The starting design was a nanobody that sat against a largely helical patch of a hemerythrin family protein from Eubacteriales, touching it with all three CDRs and a little of the framework. The structures described here were computed, and every effect on binding came from a calculated interface score rather than an experiment.

The target sequence was: MVSTWNNAFEIGIETIDAQHKELFRMLRDLEQMVLTKCSQYEYNDFVKLICEVRDYSTYHFYEEEKIMEVTEFLELDNHRKQHIAFKEEINKINYIQLEKEPLPIINELKSYIELWIMQHMLLEDTKLRTYTHKLTKN

The starting nanobody was: QVQLQESGGGLVQAGGSLRLSCAVSGIIFDAALLYWYRQAPGKQRELVAIIPDEIQPQYADSAKGRFTISRDNTKNTVYLQMDNLKPEDTAVYYCNAFHRRRGYWGQGTQVTVSS

Folding the sequences together gives this model.
Amino acid sequence: MVSTWNNAFEIGIETIDAQHKELFRMLRDLEQMVLTKCSQYEYNDFVKLICEVRDYSTYHFYEEEKIMEVTEFLELDNHRKQHIAFKEEINKINYIQLEKEPLPIINELKSYIELWIMQHMLLEDTKLRTYTHKLTKN
Amino acid sequence: QVQLQESGGGLVQAGGSLRLSCAVSGIIFDAALLYWYRQAPGKQRELVAIIPDEIQPQYADSAKGRFTISRDNTKNTVYLQMDNLKPEDTAVYYCNAFHRRRGYWGQGTQVTVSS
């Protein structure tokens, strides 16, 4: 179970590491919502967080894939497929049901983000560490 | 400044159709989640339809099979096609756009369905 950022997740590319840390913040917000059974939150609070996850998948995956392209990362095609699957999963969120009964939706999203951090970020994104020498530096 | 302007409401007989439009300015339209809500007299405002992107619309049970939400990103406009209208559909219909942590509302357009 993932709780907080640690060095096992660090890739060594400042923008990517910052973007990965942002996903941990989103996970913490989801955990708080689940812990309180979504009490004290309104519909727009849930939509706001979901939109942050969608924005994350748009800008972060684009930047990550660009770096993988420039560094000739061998598993880029597989990585793109995983990013597509993430976007498809977020697009399945039922906003009608979210308004009626948010807790099951928020809990499912929390569980998915936990799995993503452990299975994609920790296991796949960290392979990029060995490619950082191909980026332009002083 | 963000502006949402609904149009297309009016009086229609049961079984008829109306197409509502909502022109949106002042936000990045392509990135917005777009909604239609409605509020009948003496009732709470209720979600009718949402289009988070062009390919994944969602509908309340009362709207499924009769209403279609769509968006035209070249005109910054969201639509609600309402078919087989019933007197129970009589309400003020509101456009809503959610963009970058904020929701924005239109003024509403009246739809009245006579029996």

Numbering runs sequentially along each chain, with no antibody scheme applied. Three binder residues gathered around the target's Y95: L33 of CDR1, which also touched target C51, and I50 and P52 of CDR2. P52 made a backbone hydrogen bond to target R54 as well. Nearby, binder Q58 hydrogen-bonded to the target backbone at I93 and Y95 and lay against N94. Binder Y35 met target Y43, and the framework residue L47 rested on target I96 and E99. From CDR3, F98 covered the helical target residues N44, V47, K48 and C51, while R101 formed a salt bridge with target E52, lay against K48 and came close to R25.

The first variant combined I50S and D53E in CDR2, and its computed binding went down sharply. Binder I50 had been seated on target Y95, whereas D53 had only grazed target N91. The variant could not be placed on the target with confidence, so it offered no new contacts to inspect. Exchanging a hydrophobic side chain for a small hydroxyl group beside an aromatic ring was the likelier cause, although the two mutations were not separated.

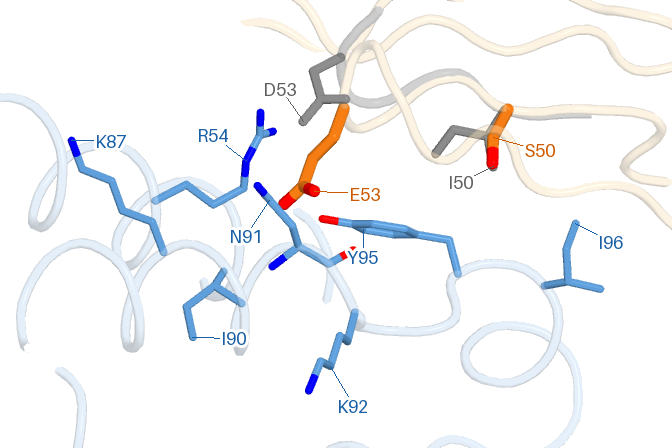
Binder mutations I50S and D53E are laid onto the earlier pose near target R54, N91, Y95 and I96, with old side chains in gray, new ones in orange and target residues in blue. Here and below, any dashes link polar atoms that lie close in one sampled model; the description keeps to bonds found in a majority of the models.

Q58N in CDR2, together with R101Q in CDR3, ranked far below the starting design. Binder Q58 had reached the target backbone at I93 and Y95, and R101 had paired with target E52; with both replaced, no reliable pose emerged. Asparagine keeps the amide of glutamine but is one methylene shorter, so it may have fallen short of that backbone. The loss of charge at position 101 could also have contributed.

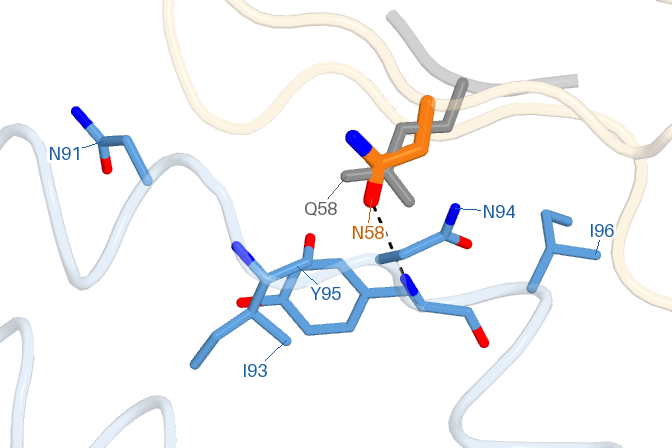
The binder's Q58N is shown beside target N91, I93, N94, Y95 and I96.

At the same two positions, Q58L with R101D gave a much poorer predicted binder than the start. Its placement was too uncertain for contacts to be read. Leucine is close to glutamine in size, but its side chain cannot hydrogen-bond to the target backbone, and aspartate would have put a negative charge where arginine had paired with target E52. Either could have done harm, and the starting design remained the current lead.

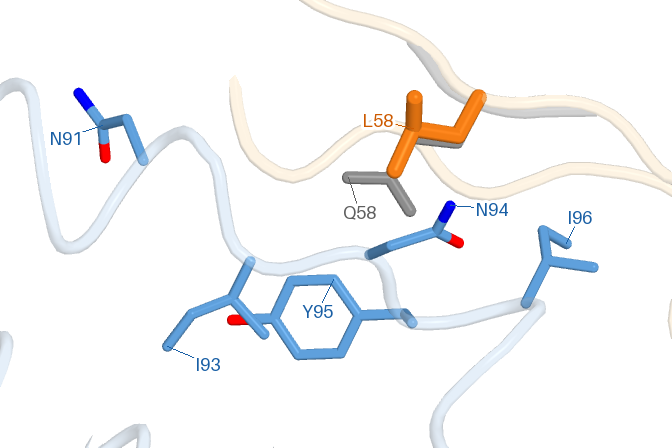
Q58L is superimposed on the earlier pose, next to target I93, N94, Y95 and I96.

With I50Y alone, predicted affinity was far lower. The binder's isoleucine had fitted against target Y95, and the tyrosine variant had no dependable binding geometry. Aromatic rings often pack well together, but binder L33 and P52 already shared this part of the target. I would infer that there was little room for a longer, more rigid side chain with a polar tip.

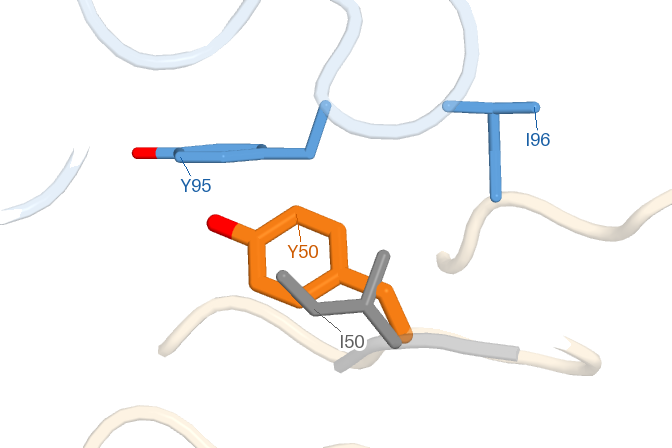
I50Y is overlaid on the earlier pose with target Y95 and I96.

F98I, in CDR3, was inferior to the start by the score, though the drop was smaller than the preceding ones. The phenylalanine had spread across target N44, V47, K48 and C51, about two turns of helix, and with isoleucine the pose became uncertain. Since both residues are hydrophobic, the breadth and flatness of the ring probably mattered on this surface.

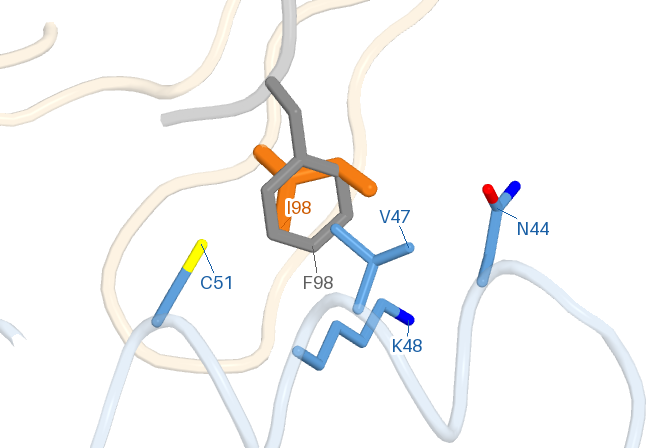
The binder's F98I is shown against target N44, V47, K48 and C51.

R101G on its own made computed binding go up, and this variant became the current lead. The arginine had been in a mixed environment, attracted to target E52 but close to the positive charges of target R25 and K48. Glycine gave up the salt bridge and only brushed K48. Relief of the repulsion may have outweighed the lost contacts, or the loop may have benefited from glycine's flexibility. Because the arginine proved dispensable, suspicion for the earlier paired losses shifted toward position 58, although R101Q and R101D were never tried alone.

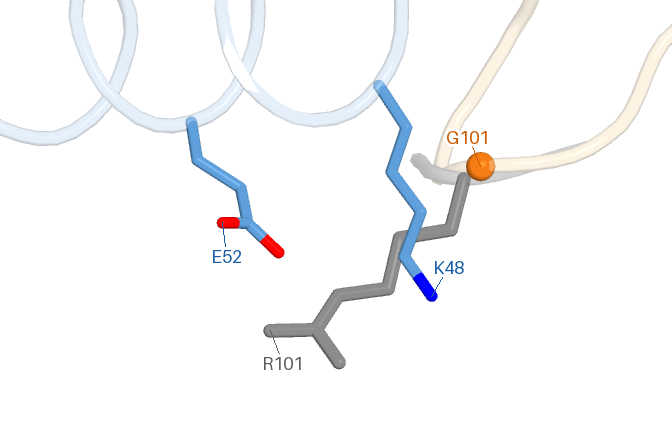
The binder's R101G appears with target K48 and E52.

Adding Y35D in CDR1 to that lead produced a far poorer predicted binder. In the current lead, binder Y35 both lay against target Y43 and hydrogen-bonded to it, while the aspartate variant yielded no trustworthy complex. A short carboxylate could hardly replace the ring surface or match the reach of the hydroxyl, and it would probably be costly to shield from water at an interface.

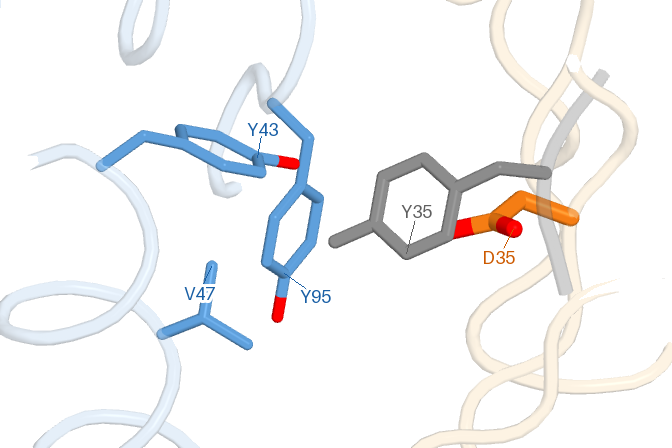
The binder's Y35D is drawn with target Y43, V47 and Y95.

The double mutation L33A and I50V ranked far lower than the current lead. Binder L33 had spanned target C51 and Y95, with I50 also pressing on Y95, and once both were trimmed the nanobody's position could not be defined. The replacements were still nonpolar, which suggested that the volume packed around Y95 mattered as well as its chemistry. How the loss divided between the two mutations was unknown.

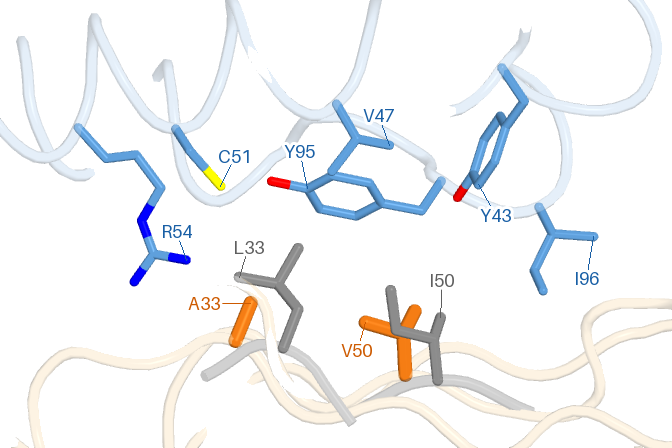
Binder mutations L33A and I50V are shown among target V47, C51, R54, Y95 and I96.

I55T in CDR2 gave higher predicted affinity and was carried forward with R101G. Neither the isoleucine nor the threonine made a lasting contact with the target, but the neighbouring binder residue, Q56, now settled against target N91. A smaller, more polar residue may have let the loop sit a little differently. That would be an indirect effect, and the contacts at position 55 itself did not explain the gain.

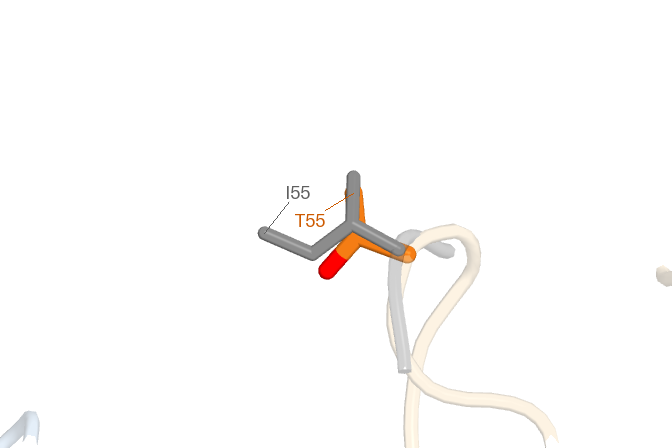
The binder's I55T is shown with no target residue close enough to be drawn.

A31D in CDR1 left computed binding about where it was, and it was not kept. Binder position 31 had no stable contact with the target as either alanine or aspartate. The new charge presumably faced solvent, with nothing on the target near enough to attract or repel it much.

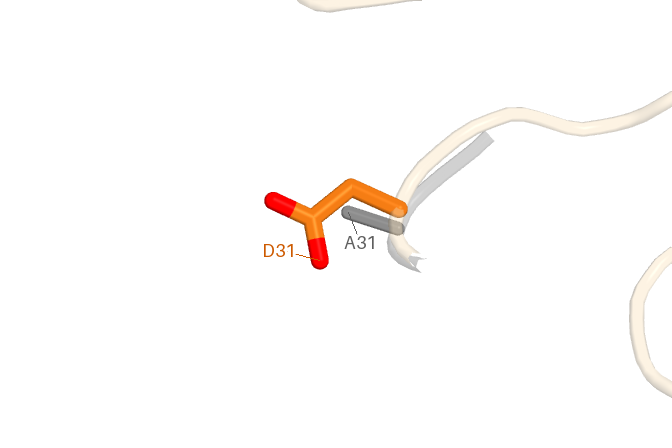
The binder's A31D appears alone, with no target residue in drawing range.

When A31D was paired with L33M, the variant ranked below the current lead. D31 again stayed clear of the target. Methionine retained the leucine's contacts with target C51 and Y95 and extended to V47, and binder D53 gained a salt bridge with target R54, so the contacts did not account for the decline. As A31D alone had been neutral, L33M was the likely cause, by itself or in the combination. One possibility was the cost of holding a longer, more flexible side chain in place.

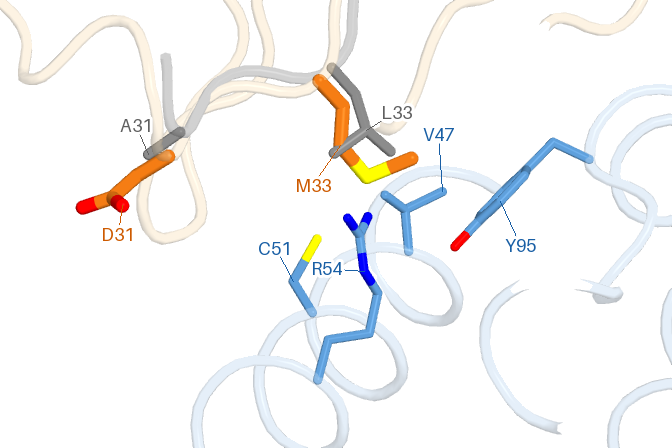
Binder mutations L33M and A31D are shown with target V47, C51, R54 and Y95.

L33I was level with the current lead by the score, and the leucine stayed. Isoleucine touched the same target residues, C51 and Y95. Elsewhere, binder Q58 picked up packing against target Y95, while binder L47 lost its contact with target E99. Taken with the alanine and methionine variants, this suggested that position 33 suited a branched aliphatic residue of leucine's size, with some latitude in where the branch fell.

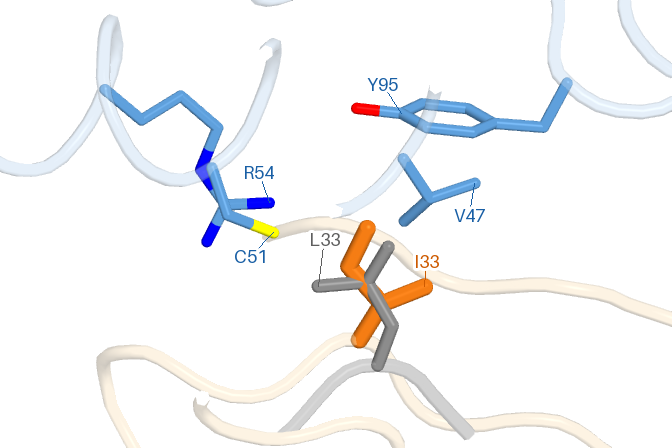
The binder's L33I is drawn beside target V47, C51, R54 and Y95.

Q56N in CDR2 with G103S in CDR3 made a better predicted binder, and both mutations joined the current lead. Where binder Q56 had simply leaned on target N91, the shorter N56 hydrogen-bonded to that residue's backbone. Binder G103 had made no persistent contact, whereas S103 formed a hydrogen bond with target N44. A salt bridge also appeared between D61 of the binder framework and target K100. Small polar side chains seemed well matched to these polar groups flanking the hydrophobic contacts, but neither mutation could be credited separately.

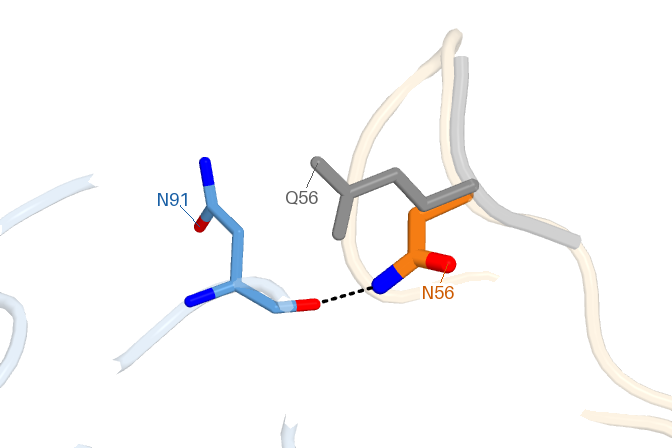
The binder's Q56N is shown next to target N91.

With Q58R, computed binding fell far below that of the new lead. The glutamine had been hydrogen-bonding to the target backbone at I93 and Y95 while lying against N94 and Y95, and the arginine variant had no convincing pose. Arginine can donate hydrogen bonds, but it is longer and charged, and its side chain cannot accept them as an amide does. Every variant that replaced Q58 had now fared much worse, and this one isolated the position. Both the length and the amide of glutamine were probably needed.

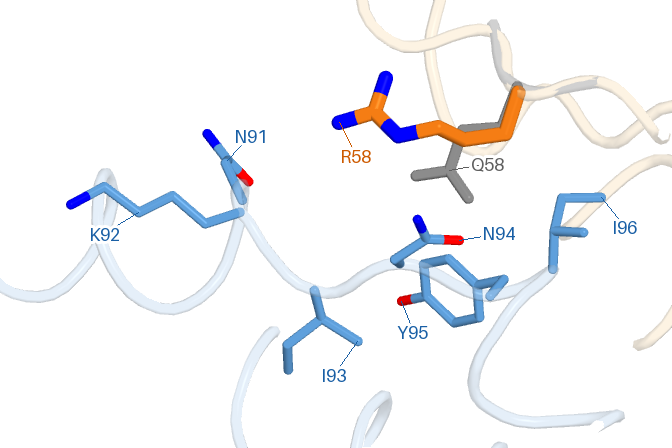
Q58R is laid onto the earlier pose alongside target residues N91 through I96.

Y59L in CDR2 left predicted affinity essentially unchanged and was not adopted. Tyrosine and leucine each made only glancing contact with target I96. Although it was next in sequence to the sensitive Q58, this binder side chain appeared to contribute little to the interface.

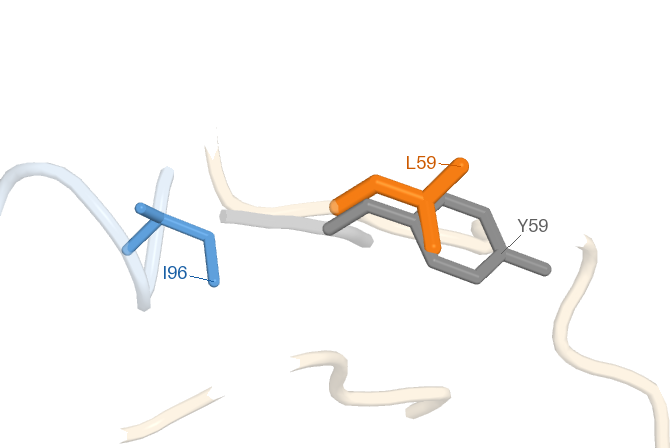
The binder's Y59L is shown with target I96.

The best design overall carried I55T, Q56N, R101G and G103S. It ranked far higher than the starting nanobody, and its interface was predicted with moderate confidence.

Its sequence was: QVQLQESGGGLVQAGGSLRLSCAVSGIIFDAALLYWYRQAPGKQRELVAIIPDETNPQYADSAKGRFTISRDNTKNTVYLQMDNLKPEDTAVYYCNAFHRGRSYWGQGTQVTVSS

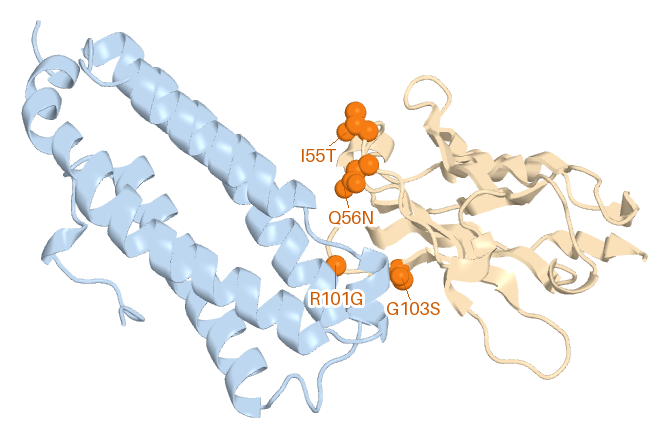
The whole final complex is shown with the target in pale blue, the binder in pale orange and the side chains that differ from the start as orange spheres.

Against this target, the predictions favored a closely fitted hydrophobic centre around target Y95 and C51, supplied by leucine or isoleucine at binder position 33 and isoleucine at 50. They favored aromatic residues against the target helix, with binder Y35 on target Y43 and binder F98 across target N44, V47, K48 and C51, and a glutamine at binder position 58 to reach the target backbone at I93 and Y95. Binder L47 and P52 also lay in the interface but were never varied. The gains came around this centre, from glycine in place of the arginine near target R25 and K48, threonine at binder position 55, and the small hydrogen-bonding residues N56 and S103 taken together. Binder positions 31 and 59 tolerated the mutations tried without benefit. The predictions argued against shrinking or enlarging the side chains around target Y95, giving up the ring at binder position 35 or 98, and replacing Q58.